Side-chain replacements in a minibinder against an IS200-like transposase

A helix-borne phenylalanine stands out in this site, between a pair of strand aspartates and a small hydrophobic patch. It belongs to the target, a bacterial transposase IS200-like domain-containing protein, paired here with a 94-residue minibinder. All structures and binding effects below are computed, and none is measured.

Target sequence: MRYRRAKIAGGTYFFTLVTYQRQPFLTQSENIEQLRIAFRTVKAKHPFDIDAIVILPDHLHCLLTLPAEDFDYSTRWRLIKGHFSRHCQISPSQFVSPSRQKKQEKTIWQRRFWEHYIRNEEDFKRHFDYIHFNPVKHGLVDTVKDWEYSSFHRCVAEGIYSEDWGIKENISFDGLSVGE

Starting binder: MKLKLTSKKLLKLKGKVIYLLKASGKIVVVRITRIDKNTARALILSKSGAVSIVKSGVNKKKEAKKFVRIVEKEIKKFLKKKKLKFEKIIAEIE

Predicted complex (target, then binder):
């Protein structure tokens, strides 16, 4: 009971990151790959565990767990965002000139991100479920299994979810603040 | 109940290992991750809830043994709280 409620070593955090002006480029195949590389590259020097993640066209949500006594998610996000911004592919129709294309690379993400420290097991599970249900919530797909850019598929393989999860259940996220 | 995870196995773990437990006909997943050289994480997860355990110092044999004991204890508490009776470990996945 005590250390379940007071997670004092290696915190778990829920994050929401949003693209600049909500431009919907994250799920283009080249950008998904660059995002994957950015996470991998930063994780190698600044370790973390990804508990859940979903990538939507204009934002992402994730649950991350940091090493014991490490609270520096800010450095991790600065490095991830920077790596992605340097390597991502943006449609030429978004730019007027080569000079403006360079400037656009600096404005890929909204500056601030939403962060929430996970307080207990119920809080974890609600955010975990929210992440995986999010593409259905946004009307991008009718069923959770149809969204490719999600940790859902791994969770199904691991037995956490059934393949048809989110269709037959009345799932409520009332009162959940997620920074969308 | 006892996982097949030993302190020796944990000391050598570079990524993750997943145990699928069956309890009262339901699946409980125990995901053990080495976050870095000094930190291990266990996630106990089922349809009805989740418990996370993080421990430092697990590059040392004594602390690795403590971690394994803590995880097994927390699995028992989780199953009891959810009113699930442990049946067996059905898989170990790397």
């Amino acid at each position: 009971m005590r250390y379940r409620r007071a997670k004092i070593a290696g915190g778990t955090y829920f994050f929401t990151l949003v693209t600049y002006q909500r431009q919907p480029f994250l799920t283009q195949s080249e950008n998904i790959e660059q995002l994957r590389i950015a996470f991998r590259t930063v994780k190698a020097k600044h370790p973390f565990d990804i508990d859940a993640i979903v990538i939507l066209p204009d934002h992402l949500h994730c649950l991350l767990t940091l090493p014991a006594e490490d609270f520096d998610y800010s450095t991790r996000w600065r490095l991830i965002k920077g790596h992605f911004s340097r390597h991502c592919q943006i449609s030429p129709s978004q730019f007027v000139s080569p000079s403006r294309q360079k400037k656009q690379e600096k404005t890929i993400w909204q500056r601030r991100f939403w962060e929430h420290y996970i307080r207990n097991e119920e809080d974890f599970k609600r955010h975990f479920d929210y992440i995986h249900f999010n593409p259905v919530k946004h009307g991008l797909v009718d069923t959770v299994k149809d969204w490719e850019y999600s940790s859902f598929h791994r969770c199904v393989a691991e037995g956490i979810y059934s393949e048809d999860w989110g269709i037959k259940e009345n799932i409520s996220f009332d009162g959940l603040s997620v920074g969308e | 109940m006892k996982l097949k995870l030993t302190s020796k196995k944990l000391l050598k773990l570079k990524g993750k290992v997943i145990y699928l437990l069956k309890a009262s006909g339901k699946i409980v997943v125990v995901r053990i991750t080495r976050i870095d050289k000094n930190t291990a994480r266990a996630l106990i997860l089922s349809k009805s809830g989740a418990v996370s355990i993080v421990k430092s110092g697990v590059n040392k044999k004594k602390e690795a043994k403590k971690f394994v004991r803590i995880v097994e204890k927390e699995i028992k508490k989780f199953l009891k709280k959810k009113k699930l009776k442990f049946e067996k470990i059905i898989a170990e996945i790397e």

The binder lays its sheet across the site. Its Leu43 and Ala50 meet that phenylalanine, Phe124, while its Arg41 pairs with the aspartates, Asp49 and Asp51. Binder Ile35 rests on the target surface around Pro47 and Pro67, and binder Leu45 reaches target Lys125, Phe128 and Ile160. Each trial is compared with the parent sequence, the best design up to that point.

Trial 1, R41W+E74Y+F78E, gives a large predicted loss. In the parent sequence, binder Arg41 bridges the aspartates and hydrogen-bonds to target Thr65, Glu74 lies against target Tyr3, and binder Phe78 has no consistent partner. The variant cannot be placed reliably on the target, and the three effects cannot be separated.

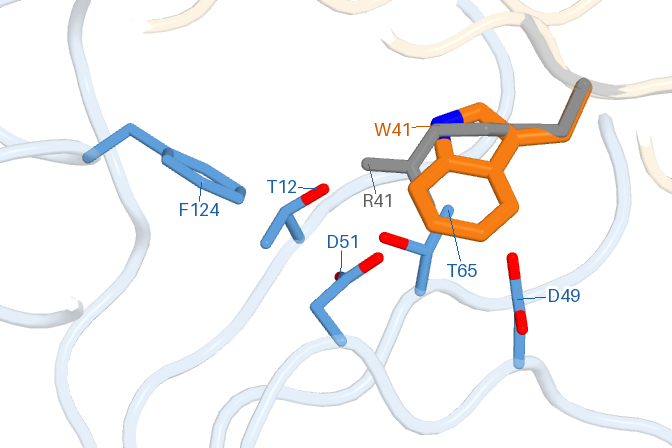
R41W overlaid on the parent pose near target Asp49, Asp51 and Thr65, with the old side chain gray, the new one orange and target residues blue. Throughout, dashed lines are the polar contacts of just the one model drawn; the description keeps to bonds found in a majority of the models.

Trial 2 makes R41A alone, and predicted binding is greatly reduced. Again no dependable binding mode emerges. Alanine has neither the charge nor the reach to serve target Asp49, Asp51 and Thr65, so the arginine's polar network probably anchors the sheet.

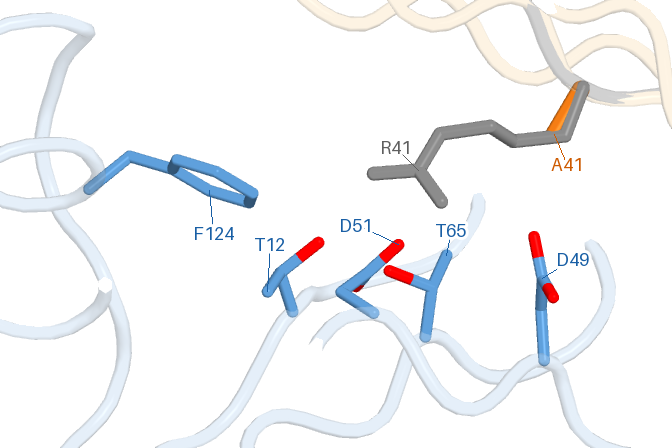
R41A overlaid on the parent pose, with target Asp49, Asp51 and Thr65.

With I18F+D36E+A50E in trial 3, the modelled interaction gets much weaker, leaving the binder's position uncertain. Beforehand, binder Ile18 touches target Glu158, Asp36 the target prolines, and Ala50 target Phe124. A glutamate might sit poorly between that ring and target Glu121, but the other replacements could also contribute.

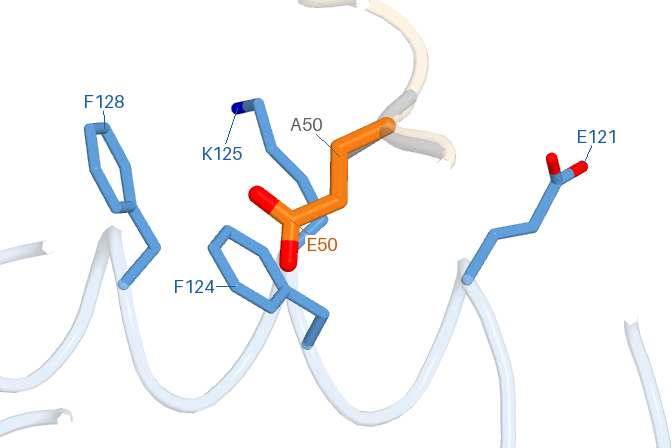
A50E overlaid on the parent pose, beside target Glu121, Phe124 and Lys125.

A50P, in trial 4, is predicted to be severely damaging. No trustworthy complex remains to show what becomes of the contact with target Phe124. Proline removes a backbone NH and restricts the chain, so it plausibly distorts the binder's fourth strand.

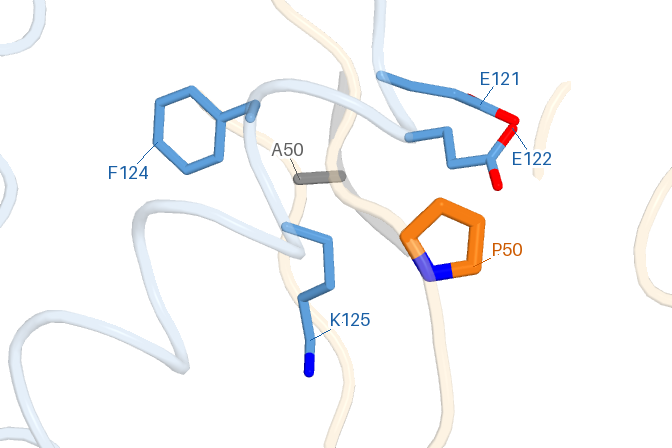
A50P overlaid on the parent pose, near target Glu121 and Phe124.

Trial 5 introduces I27L, and predicted binding is essentially unchanged. Either side chain on the second strand only grazes target Gly159. Binder Arg31 gains salt bridges to the target aspartates without evident benefit, and the replacement is not kept.

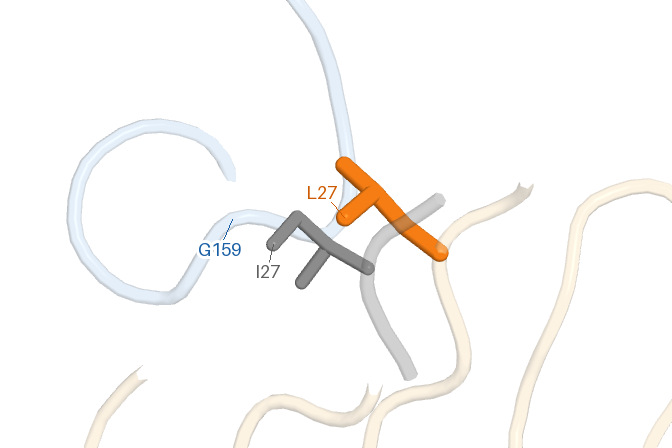
I27L beside target Gly159.

In trial 6, L43F brings a predicted loss. This third-strand position still contacts target Phe124, while binder Thr33 stops packing against target Asp49. The larger ring may fit less comfortably, though the contacts offer no clear explanation.

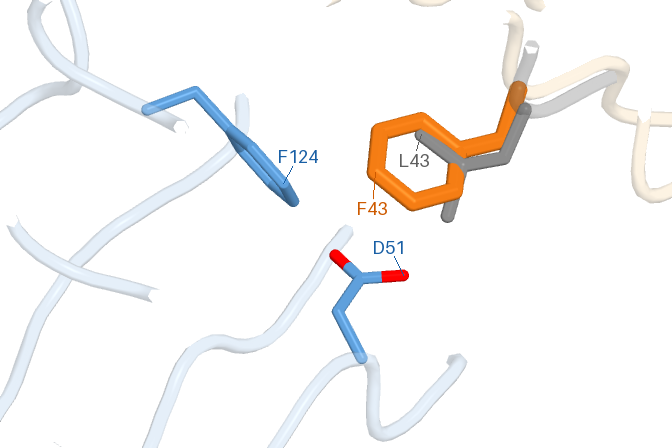
L43F with target Asp51 and Phe124.

Trial 7, K47E+V54Y+F78H, is predicted to be tolerated, with no net gain. Binder loop residue 47 gives up a backbone hydrogen bond to target Lys125 and a salt bridge to target Glu169. The new Tyr54 keeps valine's contacts with target Gly10 and Ala68 and hydrogen-bonds to the Gly10 backbone, while His78 brushes target Glu121. These changes may cancel, and the parent sequence stays.

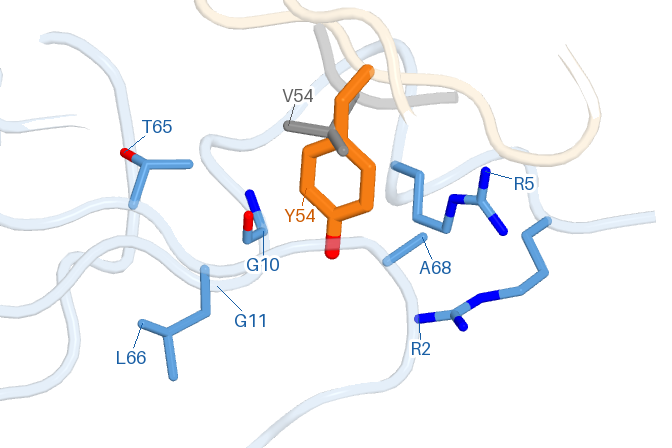
V54Y near target Gly10 and Ala68.

K77V in trial 8 leaves the modelled interaction about as strong as before. It removes a lysine on the binder's second helix from beside target Arg4, and valine finds no lasting partner. Binder Val29 gains contact with target Glu158 as binder Val51 loses target Glu121. Any relief of charge repulsion seems small or offset, and K77V is dropped.

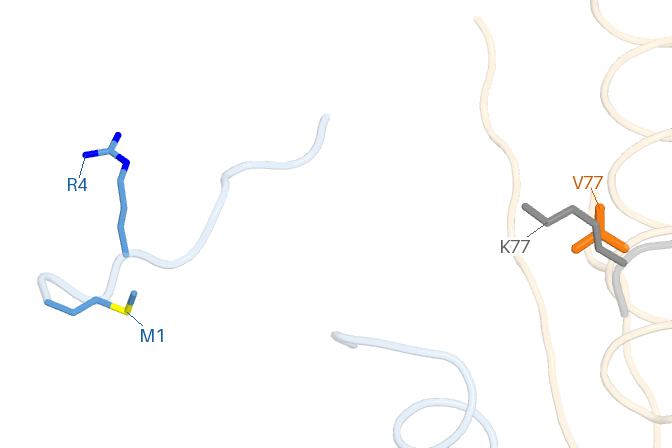
K77V with target Met1 and Arg4.

Trial 9 makes I70F, and predicted binding is improved. Isoleucine on this same helix only skims target Tyr3, phenylalanine has no persistent target contact, and binder Thr33 loses its packing on target Asp49. The contacts do not explain the gain. I70F enters the parent sequence.

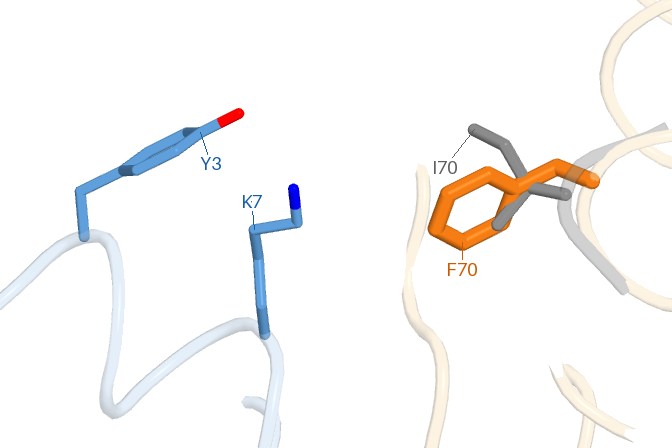
I70F with target Tyr3 and Lys7.

With K55Q in trial 10, the modelled interaction gets weaker. Neither residue at this fourth-strand position engages the target steadily, and binder Thr33 regains its packing on target Asp49, so the cause is unclear.

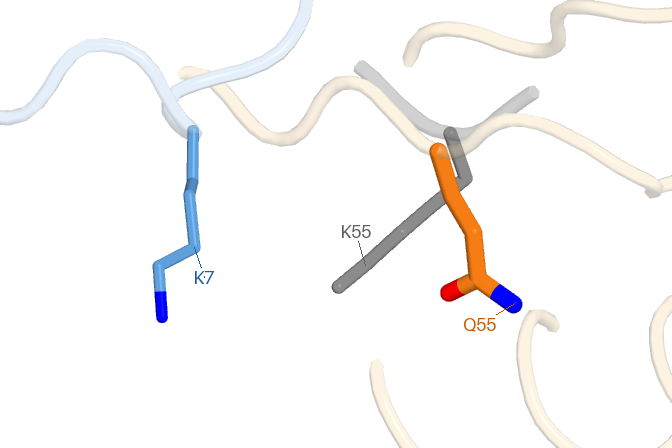
K55Q near target Lys7.

Trial 11 combines R41N+A50Y+V51S, for a large predicted loss. The binder's original contacts here are with the target aspartates and Thr65, Phe124, and Glu121 respectively, and the variant has no well-defined placement. Losing arginine could suffice, judging from R41A, so the effects of tyrosine and serine remain unknown.

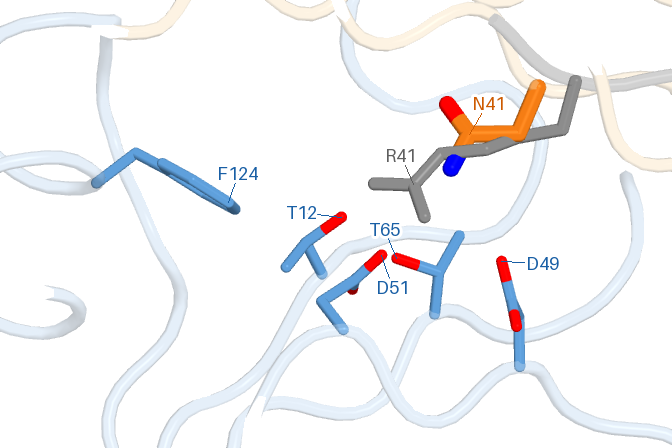
R41N with target Asp49, Asp51 and Thr65.

In trial 12, S46K+K47E+A50L sharply reduces predicted binding. Binder residue 46 loses a glancing contact with target Lys125, although Glu47 keeps the backbone hydrogen bond to it. Leu50 still meets target Phe124 and adds a backbone hydrogen bond to target Glu121, yet binder Leu43 leaves Phe124 and binder Leu45 leaves target Phe128. Bulk at position 50 may prop the sheet away from the helix, but this trial does not isolate it.

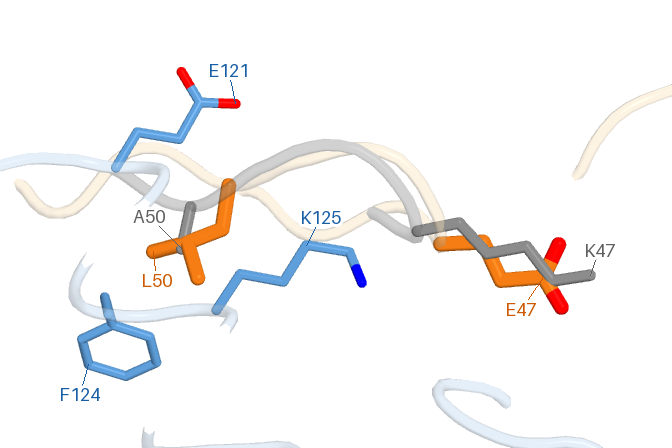
A50L and K47E with target Glu121, Phe124 and Lys125.

Trial 13, K47Q+K55Q+K82R, yields a predicted gain. Binder Gln47 preserves the backbone hydrogen bond to target Lys125, and binder Gln55 remains unengaged. On the binder's second helix, Arg82 forms a salt bridge with target Glu121 that lysine did not. Packing also appears between binder Thr33 and target Asp49, and binder Val54 and target Ala9. The new bridge is an attractive explanation, especially as K55Q alone is unfavorable, but the credit belongs to the set. All three are carried forward.

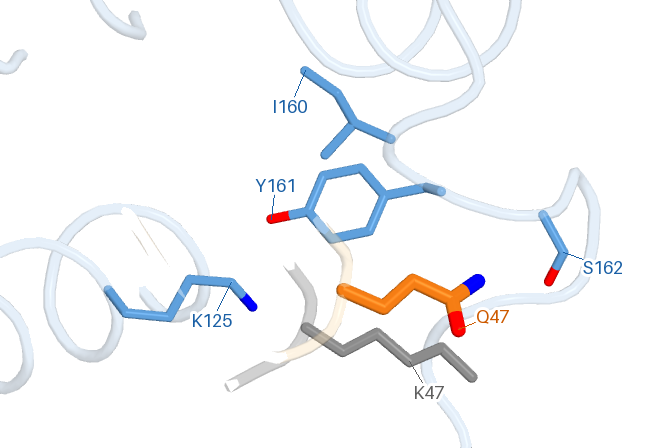
K47Q near target Lys125, Ile160 and Tyr161.

I35A, in trial 14, is predicted to be damaging. From the second strand, isoleucine spreads over target Pro47, Phe48, Asp49, Thr65, Leu66 and Pro67, whereas alanine holds none of them. Neighboring binder Asp36 also loses the prolines. A methyl group appears too small to cover this surface.

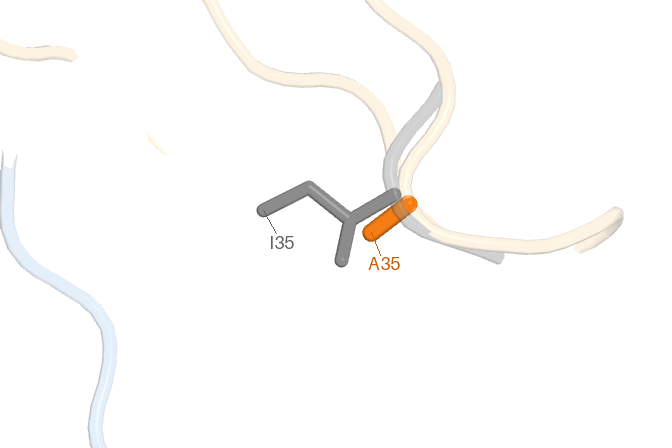
I35A with the old binder overlaid on the new pose and no target residue near enough to draw.

Trial 15 makes L20H, and predicted binding is reduced. Histidine on the first strand retains leucine's contact with target Glu158 and hydrogen-bonds to its backbone, while binder Lys16 and Arg31 gain salt bridges. However, binder Val29, Ile35 and Asp36 lose packing on target Glu158, Thr65 and Pro67 respectively. The polar additions may not repay the lost packing and the cost of shedding water.

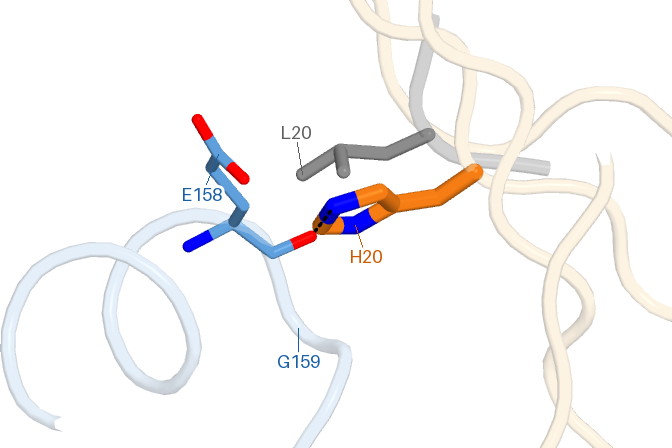
L20H beside target Glu158 and Gly159.

With I18V+R41S+Q55Y in trial 16, the modelled interaction gets far weaker. Binder Val18 scarcely reaches target Glu158, Ser41 abandons target Asp49, Asp51 and Thr65, and Tyr55 only brushes target Arg4 and Ile8. The missing arginine is the likeliest cause, consistent with every other replacement there.

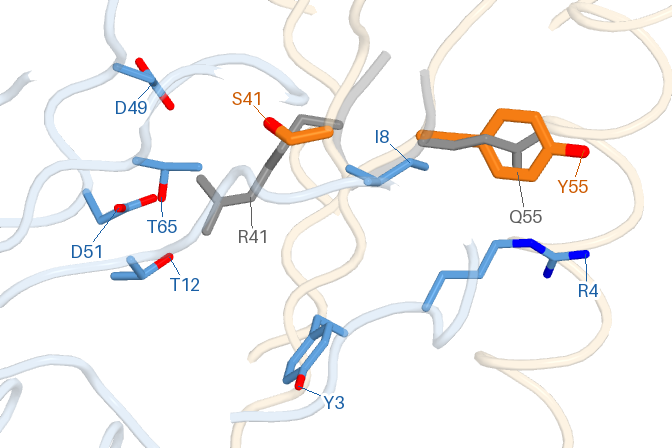
R41S and Q55Y with target Arg4, Ile8, Asp49, Asp51 and Thr65.

Trial 17, L45I, is predicted to be advantageous. Leucine in the current parent sequence contacts target Phe128 and Ile160, and isoleucine keeps these while adding target Lys125. Its beta-branched shape may suit both the strand and this patch. Elsewhere, binder Lys16 gains a salt bridge to target Glu158, binder Val29 leaves that glutamate, and binder Thr39 loses a hydrogen bond to the backbone of target Ala68. The replacement is kept.

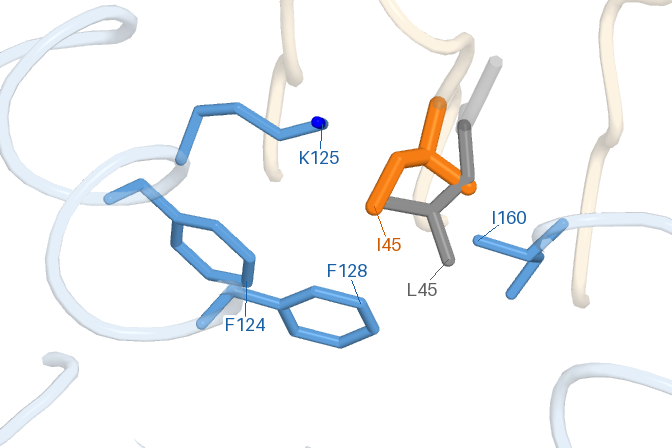
L45I among target Phe124, Lys125, Phe128 and Ile160.

The best design therefore carries L45I+K47Q+K55Q+I70F+K82R. Its predicted binding is greatly improved over the start, and its interface is modelled with confidence.

Final binder: MKLKLTSKKLLKLKGKVIYLLKASGKIVVVRITRIDKNTARALIISQSGAVSIVQSGVNKKKEAKKFVRFVEKEIKKFLKKRKLKFEKIIAEIE

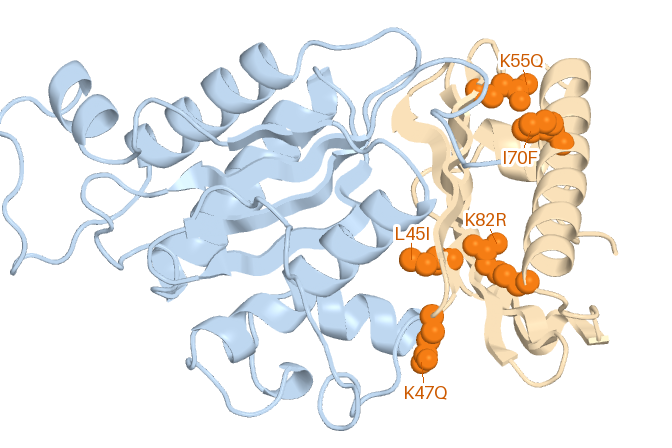
The final complex, with the target pale blue, the binder pale orange and side chains that differ from the start as orange spheres.

The predictions favor, above all, arginine at binder position 41, facing target Asp49, Asp51 and Thr65. Around it they favor well-fitted aliphatic side chains on the binder: Ile35 over the surface between target Pro47 and Pro67, Leu43 against target Phe124, Ile45 against target Lys125, Phe128 and Ile160, and Leu20 beside target Glu158. Alanine is the safest choice at binder position 50, although only proline is tested there alone. At the rim, the preferred design keeps a backbone hydrogen bond from its residue 47 to target Lys125 and offers Lys81 and Arg82 to target Glu121. Binder Phe70 is favored for reasons the interface does not reveal.

The predictions argue against removing the binder's Arg41, shrinking its Ile35, or placing phenylalanine at 43, proline at 50 or histidine at 20. An extra hydrogen bond or salt bridge is no assurance of a predicted gain, particularly when existing packing is lost along the way.